Mutating an antibody Fv against D-ribose pyranase

The target was D-ribose pyranase from Lactobacillus johnsonii, an enzyme that interconverts the ring forms of ribose. The site comprised a loop and strand near its N-terminus, its hydrophobic C-terminal tail and several nearby acidic side chains. All structures and outcomes here were predicted by computation, and none was checked in the lab.

Target sequence: MKKTGVMNSNISRVIADMGHMDWLGVGDAGTPVPAETEKIDLSVRPGLPSFIDVLEEVLKELEVQKMYIAEEIKTENPKQLEAIKRTVPNVEIEFIPHSELKKDLKSSKAFIRTGEETPYSNVILESGVVF

Starting Fv: VH: EVQLVESGGGLVQPGGSLRLSCAASGFTFSSYNMNWVRQAPGKGLEWVGQIYSSRYGGTTHYAESVKGRFTISRDDSKNSLYLQMNSLKTEDTAVYYCARTDYSKGYSLDYWGQGTTVTVSS VL: DIVMTQTPLSLSVTPGQPASISCKSSQSLDAPRSRYRLNWVLQKPGQSPQRLIYEASKRASGVPDRFSGSGSGTDFTLKISRVEAEDVGVYYCMQYNRGYTFGQGTKLEIK

In silico complex, binder last:
């Protein structure tokens, strides 16, 4: 369910069309996006915009009940994992292999591509109850 | 051991107001989304609205047929769910149930109260 | 708005015989990871509704294995392999993709 004011019209459109349990991906510059998944490409240059800045803006609009994150982030990018946890202190996180996360993106309504360069900086956001 | 008990039903004239209560016990009430569902005499079930657990902001959602007239609230310190019904119409005549959302099992409604009857008649 | 249509609206079944109830939605209820935004609810005579099936096919606790749910997309089915006297009541399908919407109900009676 859309809460308040993200300015990007493509992101706002996708969030407004999401039902309960629908998925939205947000991720780094290097993650391949399946052909059937709408890509919302925000990347400008390496590092811009950052994954965390984009995630924070999305969370202002989307009610999230659960996140999926690659298991590999725990060892390969623990700083980013801690940053993610700060944005969603009350949201359940399920860790899955990165290979599984990439396949699961086929089921997402869209994938928001950022300029993020650090590894495994991807989440699948599962929408909470909508009306 | 989970129990939900509705109260506050009665006879009311069109245009009137009524407040329903649902007393919960046997679970951590503050952690659950709660619903109101109604059933008109001889008819099927109709979802009225939902209130999120306070953990997720306590937001409310309503069926279009009651939006603007009904207000759902909760008091976690009293383990109680409320439905304030204003501008009542004869078509609001129904048995009103409270029901708990089981988020772990398909967001199904796993426990229901016995219901309380609201009759709107001139 | 998602419309839920049940057929038949009424069933009369001889004890021991199977029963089948169809539920069709106006939009797909498929969710990621082969989940389905479809539940079944039973209301026995004079009782409050009770959960029967969740996620299209998973039986709630205490539901006998003669009840089974199936389907995907817009078409879902509840089957009772051998109807017993305690199975009488009204069966509702319910979607939870956007808000909650019930089907009209299917009344099951014993011949």

Antibody residues carry H: or L: for the heavy or light chain, and target residues have no prefix. Numbering is sequential along each chain rather than following an antibody scheme. Each round mutated the working design, meaning the best one so far, which was initially the starting Fv.

Round 1 tried H:Y107L in CDR-H3, where the tyrosine lay against His20 and Gln65 and hydrogen-bonded to the latter. The mutation was predicted to be tolerated, without a gain, and was not kept. Leucine retained the His20 contact while H:Tyr103 met Gln65, which may have offset the lost bond.

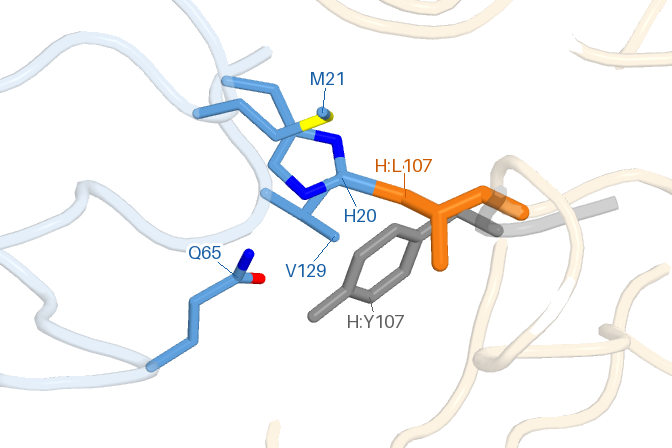
H:Y107L near His20, Gln65 and Val129, with the old side chain in gray, the new one in orange and target residues in blue. The close-ups each come from a single predicted structure, whose polar contacts are dashed; the text goes by what most predictions agree on, which may be fewer bonds.

Round 2 made L:R37T in CDR-L1, replacing an arginine that formed a salt bridge with Asp22 and a hydrogen bond to the His20 backbone. This was expected to make little difference, and the working design stood. Threonine only grazed His20 and Met21, while the heavy chain gained contacts with Phe131 and Asn90. The salt bridge apparently was dispensable.

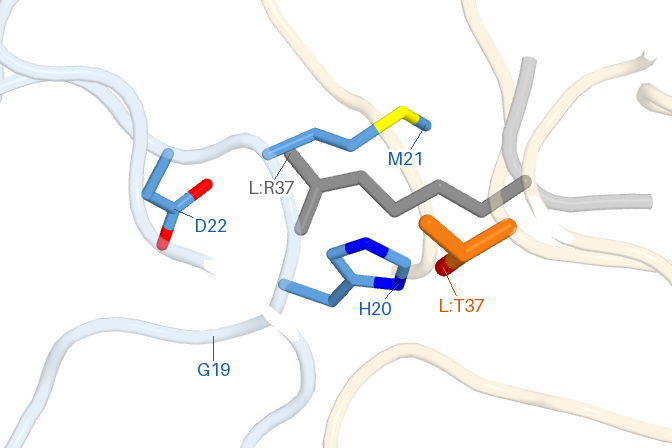
L:R37T beside His20, Met21 and Asp22.

Round 3 combined H:Y52V in CDR-H2 with L:Y96W in CDR-L3. H:Tyr52 had rested on Val129 and bonded to its backbone, while L:Tyr96 had touched His20 and Met21 and made a backbone hydrogen bond to His20. The pair was predicted to be neutral and was set aside. Valine hardly reached the tail, and tryptophan kept the packing without the bond. New tail contacts from H:Thr59 and H:His61 may have compensated.

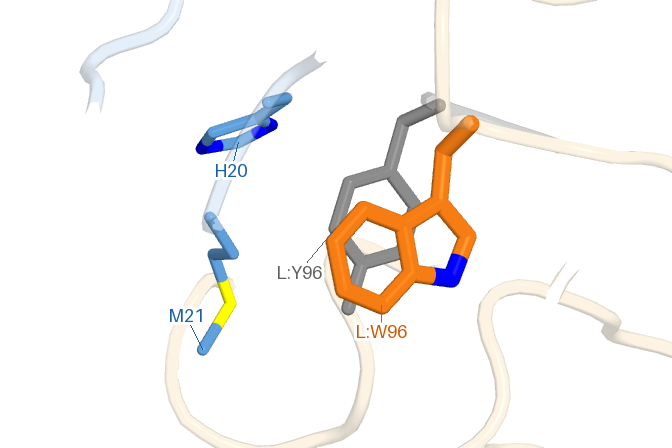
L:Y96W with His20 and Met21.

Round 4 paired H:Y107N with L:R33Y. Besides removing the tyrosine at His20 and Gln65, it replaced a CDR-L1 arginine that lay against Trp23 and Tyr68 and formed salt bridges with Glu94 and Asp104. Together the mutations were expected to hurt badly, and both were dropped. No reliable pose emerged, so there were no new contacts to read. Losing the positive charge between acidic residues was a plausible cause, but neither mutation was tested alone.

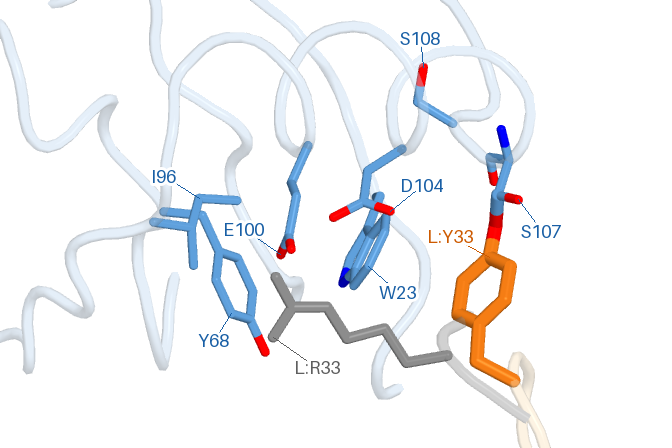
L:R33Y among Trp23, Tyr68 and Asp104.

In round 5, L:Y96T took away the ring that sat against His20 and Met21. It was predicted to be damaging, so the tyrosine stayed. Threonine preserved the backbone bond to His20 but not the packing, and Gln65 traded its hydrogen bond from H:Tyr107 for one from H:Tyr52. The likely cost was giving up packing at this position without finding any replacement there.

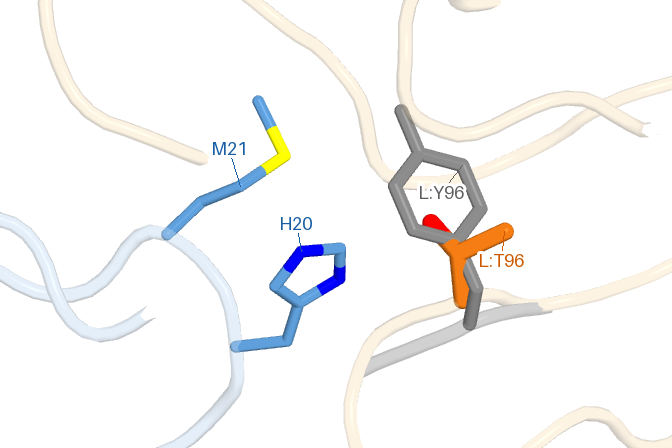
L:Y96T next to His20 and Met21.

Round 6 joined H:Y107V, again at the His20 and Gln65 contact, to L:R35V in CDR-L1. That arginine had leaned on Met21 and formed a salt bridge with Glu126. The combination was expected to hurt and was discarded. H:Val107 touched only His20, L:Val35 scarcely reached Met21, and L:Ala31 lost Met21 as well. Since leucine had been tolerated at H:107, suspicion fell on the lost arginine, though valine need not behave like leucine.

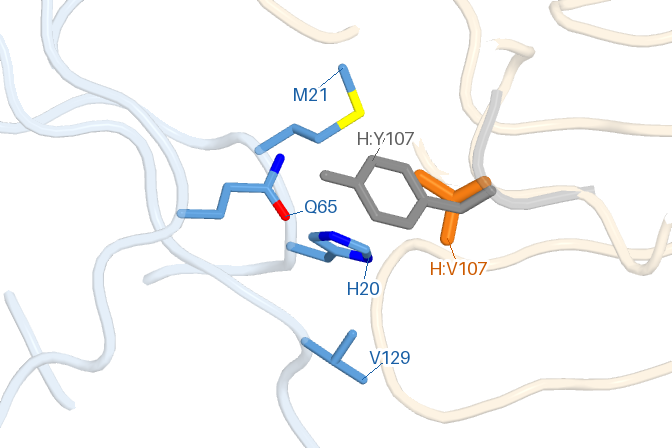
H:Y107V near His20, Met21, Gln65 and Val129.

Round 7 introduced L:P32N at a CDR-L1 proline nestled against Trp23 and Ser107. The prediction was that this would be severely damaging, and the proline remained. The complex could not be modelled with confidence. Proline restricts the backbone and offers a nonpolar face to aromatic rings, so a flexible, polar asparagine may have cost both loop shape and fit.

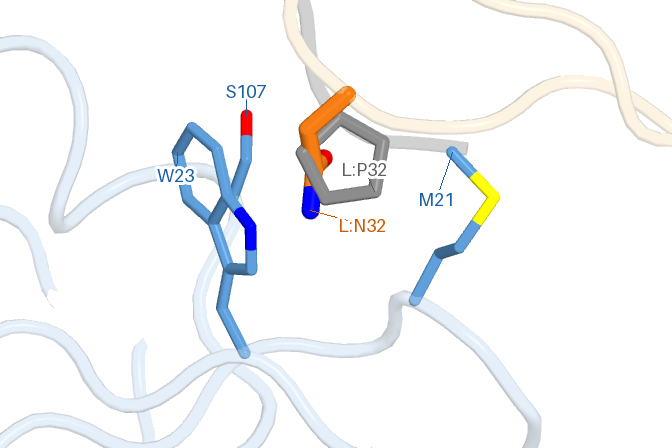
L:P32N beside Met21, Trp23 and Ser107.

Round 8 tested L:N97S in CDR-L3, where the asparagine shared a backbone-to-backbone hydrogen bond with His20. Serine was expected to hurt and was not adopted. That bond survived, but the one between L:Gly99 and Val130 disappeared, as did some light-chain packing on His20 and Met21. Despite new contacts elsewhere, the loop may have seated less well.

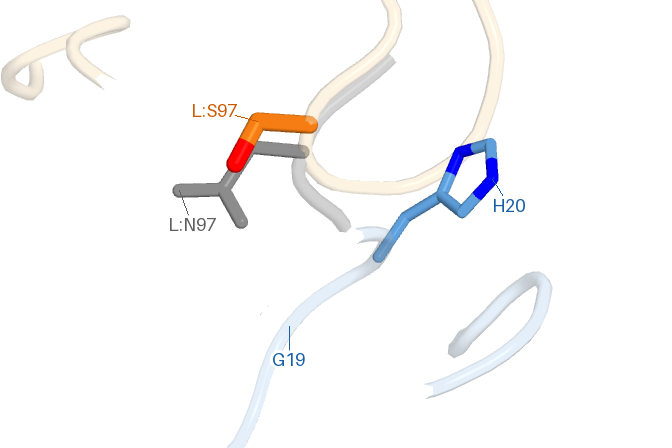
L:N97S with Gly19 and His20.

Round 9 made L:R37A and L:N97Y together. The arginine had held Asp22 and the His20 backbone, and the asparagine had met His20 through its own backbone. This pair was predicted to be strongly advantageous and became the working design. Alanine merely brushed Met21, whereas tyrosine kept the backbone bond, packed against Gly19 and Asp22, and hydrogen-bonded to Asp22 and the Gly19 backbone. H:Gln50 and H:Tyr52 also reached Phe131. Trimming the arginine may have made room for the ring at Asp22, but the gain could only be assigned to the pair.

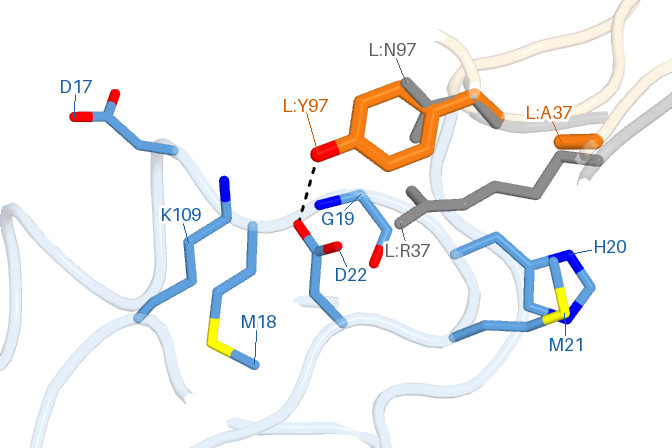
L:N97Y and L:R37A around Gly19, His20, Met21 and Asp22.

Round 10 applied L:Y96N to a tyrosine that by now packed against His20 and Met21 without its backbone bond. The mutation was expected to help slightly and was carried forward. Asparagine restored that bond and touched Val129, while H:Tyr52, H:Tyr56 and H:Tyr107 all engaged Glu63. Hydrogen bonds from H:Tyr107 to Gln65 and from L:Tyr97 to Gly19 were lost. Unlike threonine earlier, asparagine found a new packing partner, which might explain the difference, although the surrounding sequence had also changed.

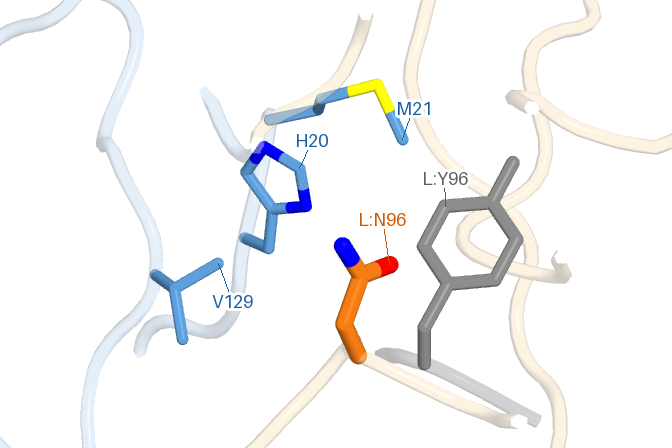
L:Y96N near His20, Met21 and Val129.

In round 11, L:Y97H replaced the ring that covered Gly19 and Asp22 and hydrogen-bonded to the latter. Histidine was predicted to be damaging, so tyrosine was retained. The smaller ring kept Gly19 and the backbone bond with His20 but lost both interactions with Asp22. That suggested the reach and hydroxyl of tyrosine mattered.

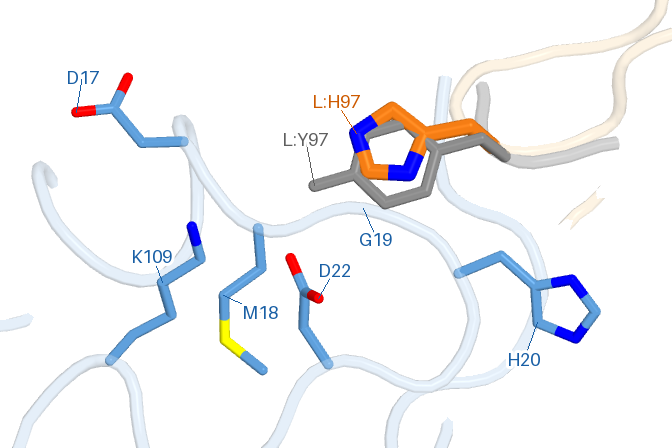
L:Y97H beside Gly19, His20 and Asp22.

Round 12 tried H:Y52R, where the tyrosine now touched Glu63 and Phe131 and bonded to the Val129 backbone. A slight advantage was predicted, and the mutation entered the working design. Arginine preserved all those contacts and added a salt bridge with Glu63. Its long side chain probably stood in for the ring while supplying a complementary charge.

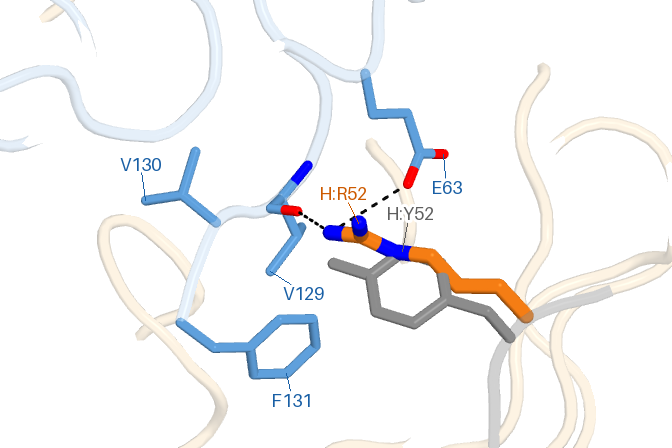
H:Y52R among Glu63, Val129 and Phe131.

Round 13 combined L:R98K and L:Y100F in CDR-L3. The arginine had bonded to the backbones of Ala16, Met18 and Phe131 and lain against Val130 and Phe131, while the tyrosine had touched Val129 and Phe131. The pair was expected neither to help nor to hurt and was left out. Lysine shifted to Gly19 and the Asp17 backbone. Phenylalanine kept the same packing, suggesting that the hydroxyl contributed little.

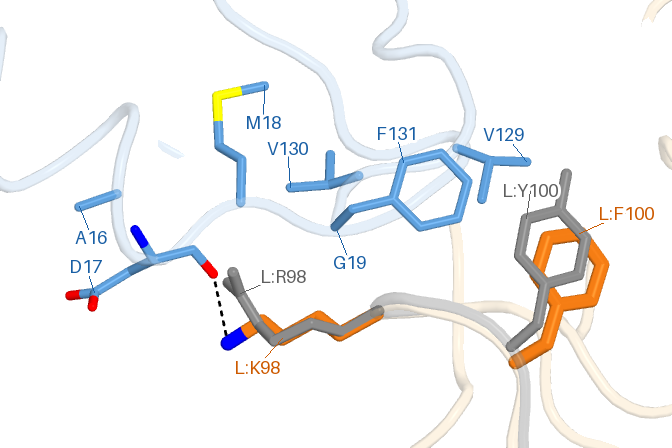
L:R98K and L:Y100F with Asp17, Gly19, Val129 and Phe131.

Round 14 made L:R98K alone, removing the same arginine from between the Ala16 to Met18 stretch and the tail. It was predicted to be tolerated, and the working design did not change. Lysine rested against Gly19 and Val130 without those hydrogen bonds, so they were apparently worth less than they looked.

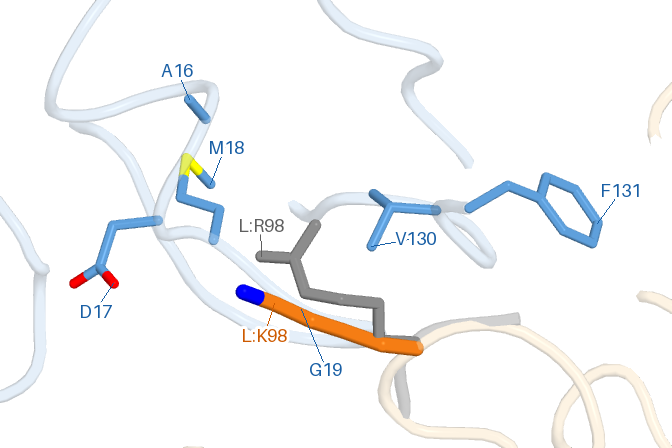
L:R98K near Ala16, Met18, Gly19, Val130 and Phe131.

Round 15 tested L:S34G at a CDR-L1 serine with no consistent target contact. No real effect was expected, and serine stayed. Glycine likewise made no lasting contact. Gains and losses elsewhere, including some around Glu63, seemed to balance.

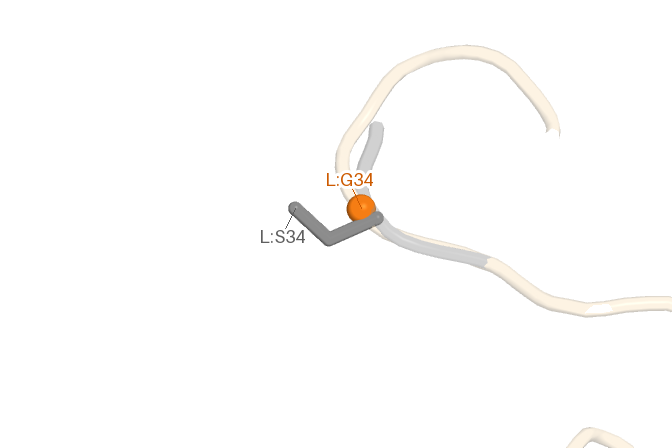
L:S34G, with no target residue close enough to be drawn.

The best design overall was the one from round 12, carrying H:Y52R, L:R37A, L:Y96N and L:N97Y. It was predicted to be far better than the starting Fv, and its interface was modelled with confidence.

Final Fv: VH: EVQLVESGGGLVQPGGSLRLSCAASGFTFSSYNMNWVRQAPGKGLEWVGQIRSSRYGGTTHYAESVKGRFTISRDDSKNSLYLQMNSLKTEDTAVYYCARTDYSKGYSLDYWGQGTTVTVSS VL: DIVMTQTPLSLSVTPGQPASISCKSSQSLDAPRSRYALNWVLQKPGQSPQRLIYEASKRASGVPDRFSGSGSGTDFTLKISRVEAEDVGVYYCMQNYRGYTFGQGTKLEIK

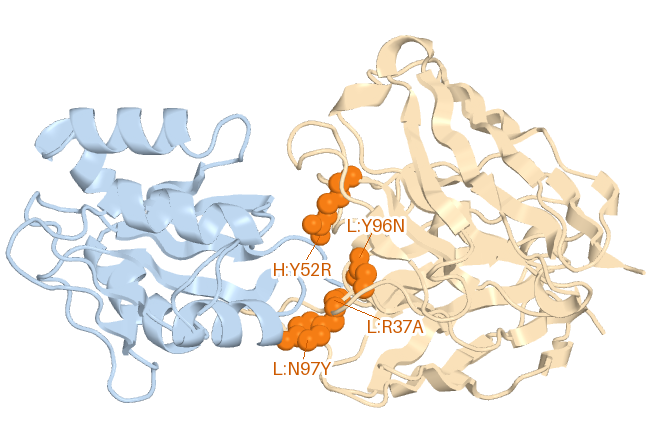
The whole final complex, with the target in pale blue, the Fv in pale orange and side chains that differ from the start as orange spheres.

Overall, the predictions favored a CDR-L3 that bonded through its backbone to His20 and Val130, with tyrosine at L:97 reaching Asp22, accompanied by a small residue at L:37. Asparagine at L:96 and an arginine at H:52 facing Glu63 added smaller gains. In CDR-L1, they favored keeping proline at L:32 against Trp23, and probably the arginines at L:33 and L:35 opposite Glu94, Asp104 and Glu126, though those two were only changed in pairs. The tail's Phe131 was surrounded by aromatic and long side chains, including H:Trp47, H:Gln50, H:His61 and L:Tyr100.

There was some freedom for leucine at H:107, lysine at L:98, phenylalanine at L:100 and glycine at L:34, in the designs where they were tried. The predictions argued against asparagine at L:32, serine or histidine at L:97, threonine at L:96, and the paired mutations that removed L:Arg33 or L:Arg35 along with H:Tyr107.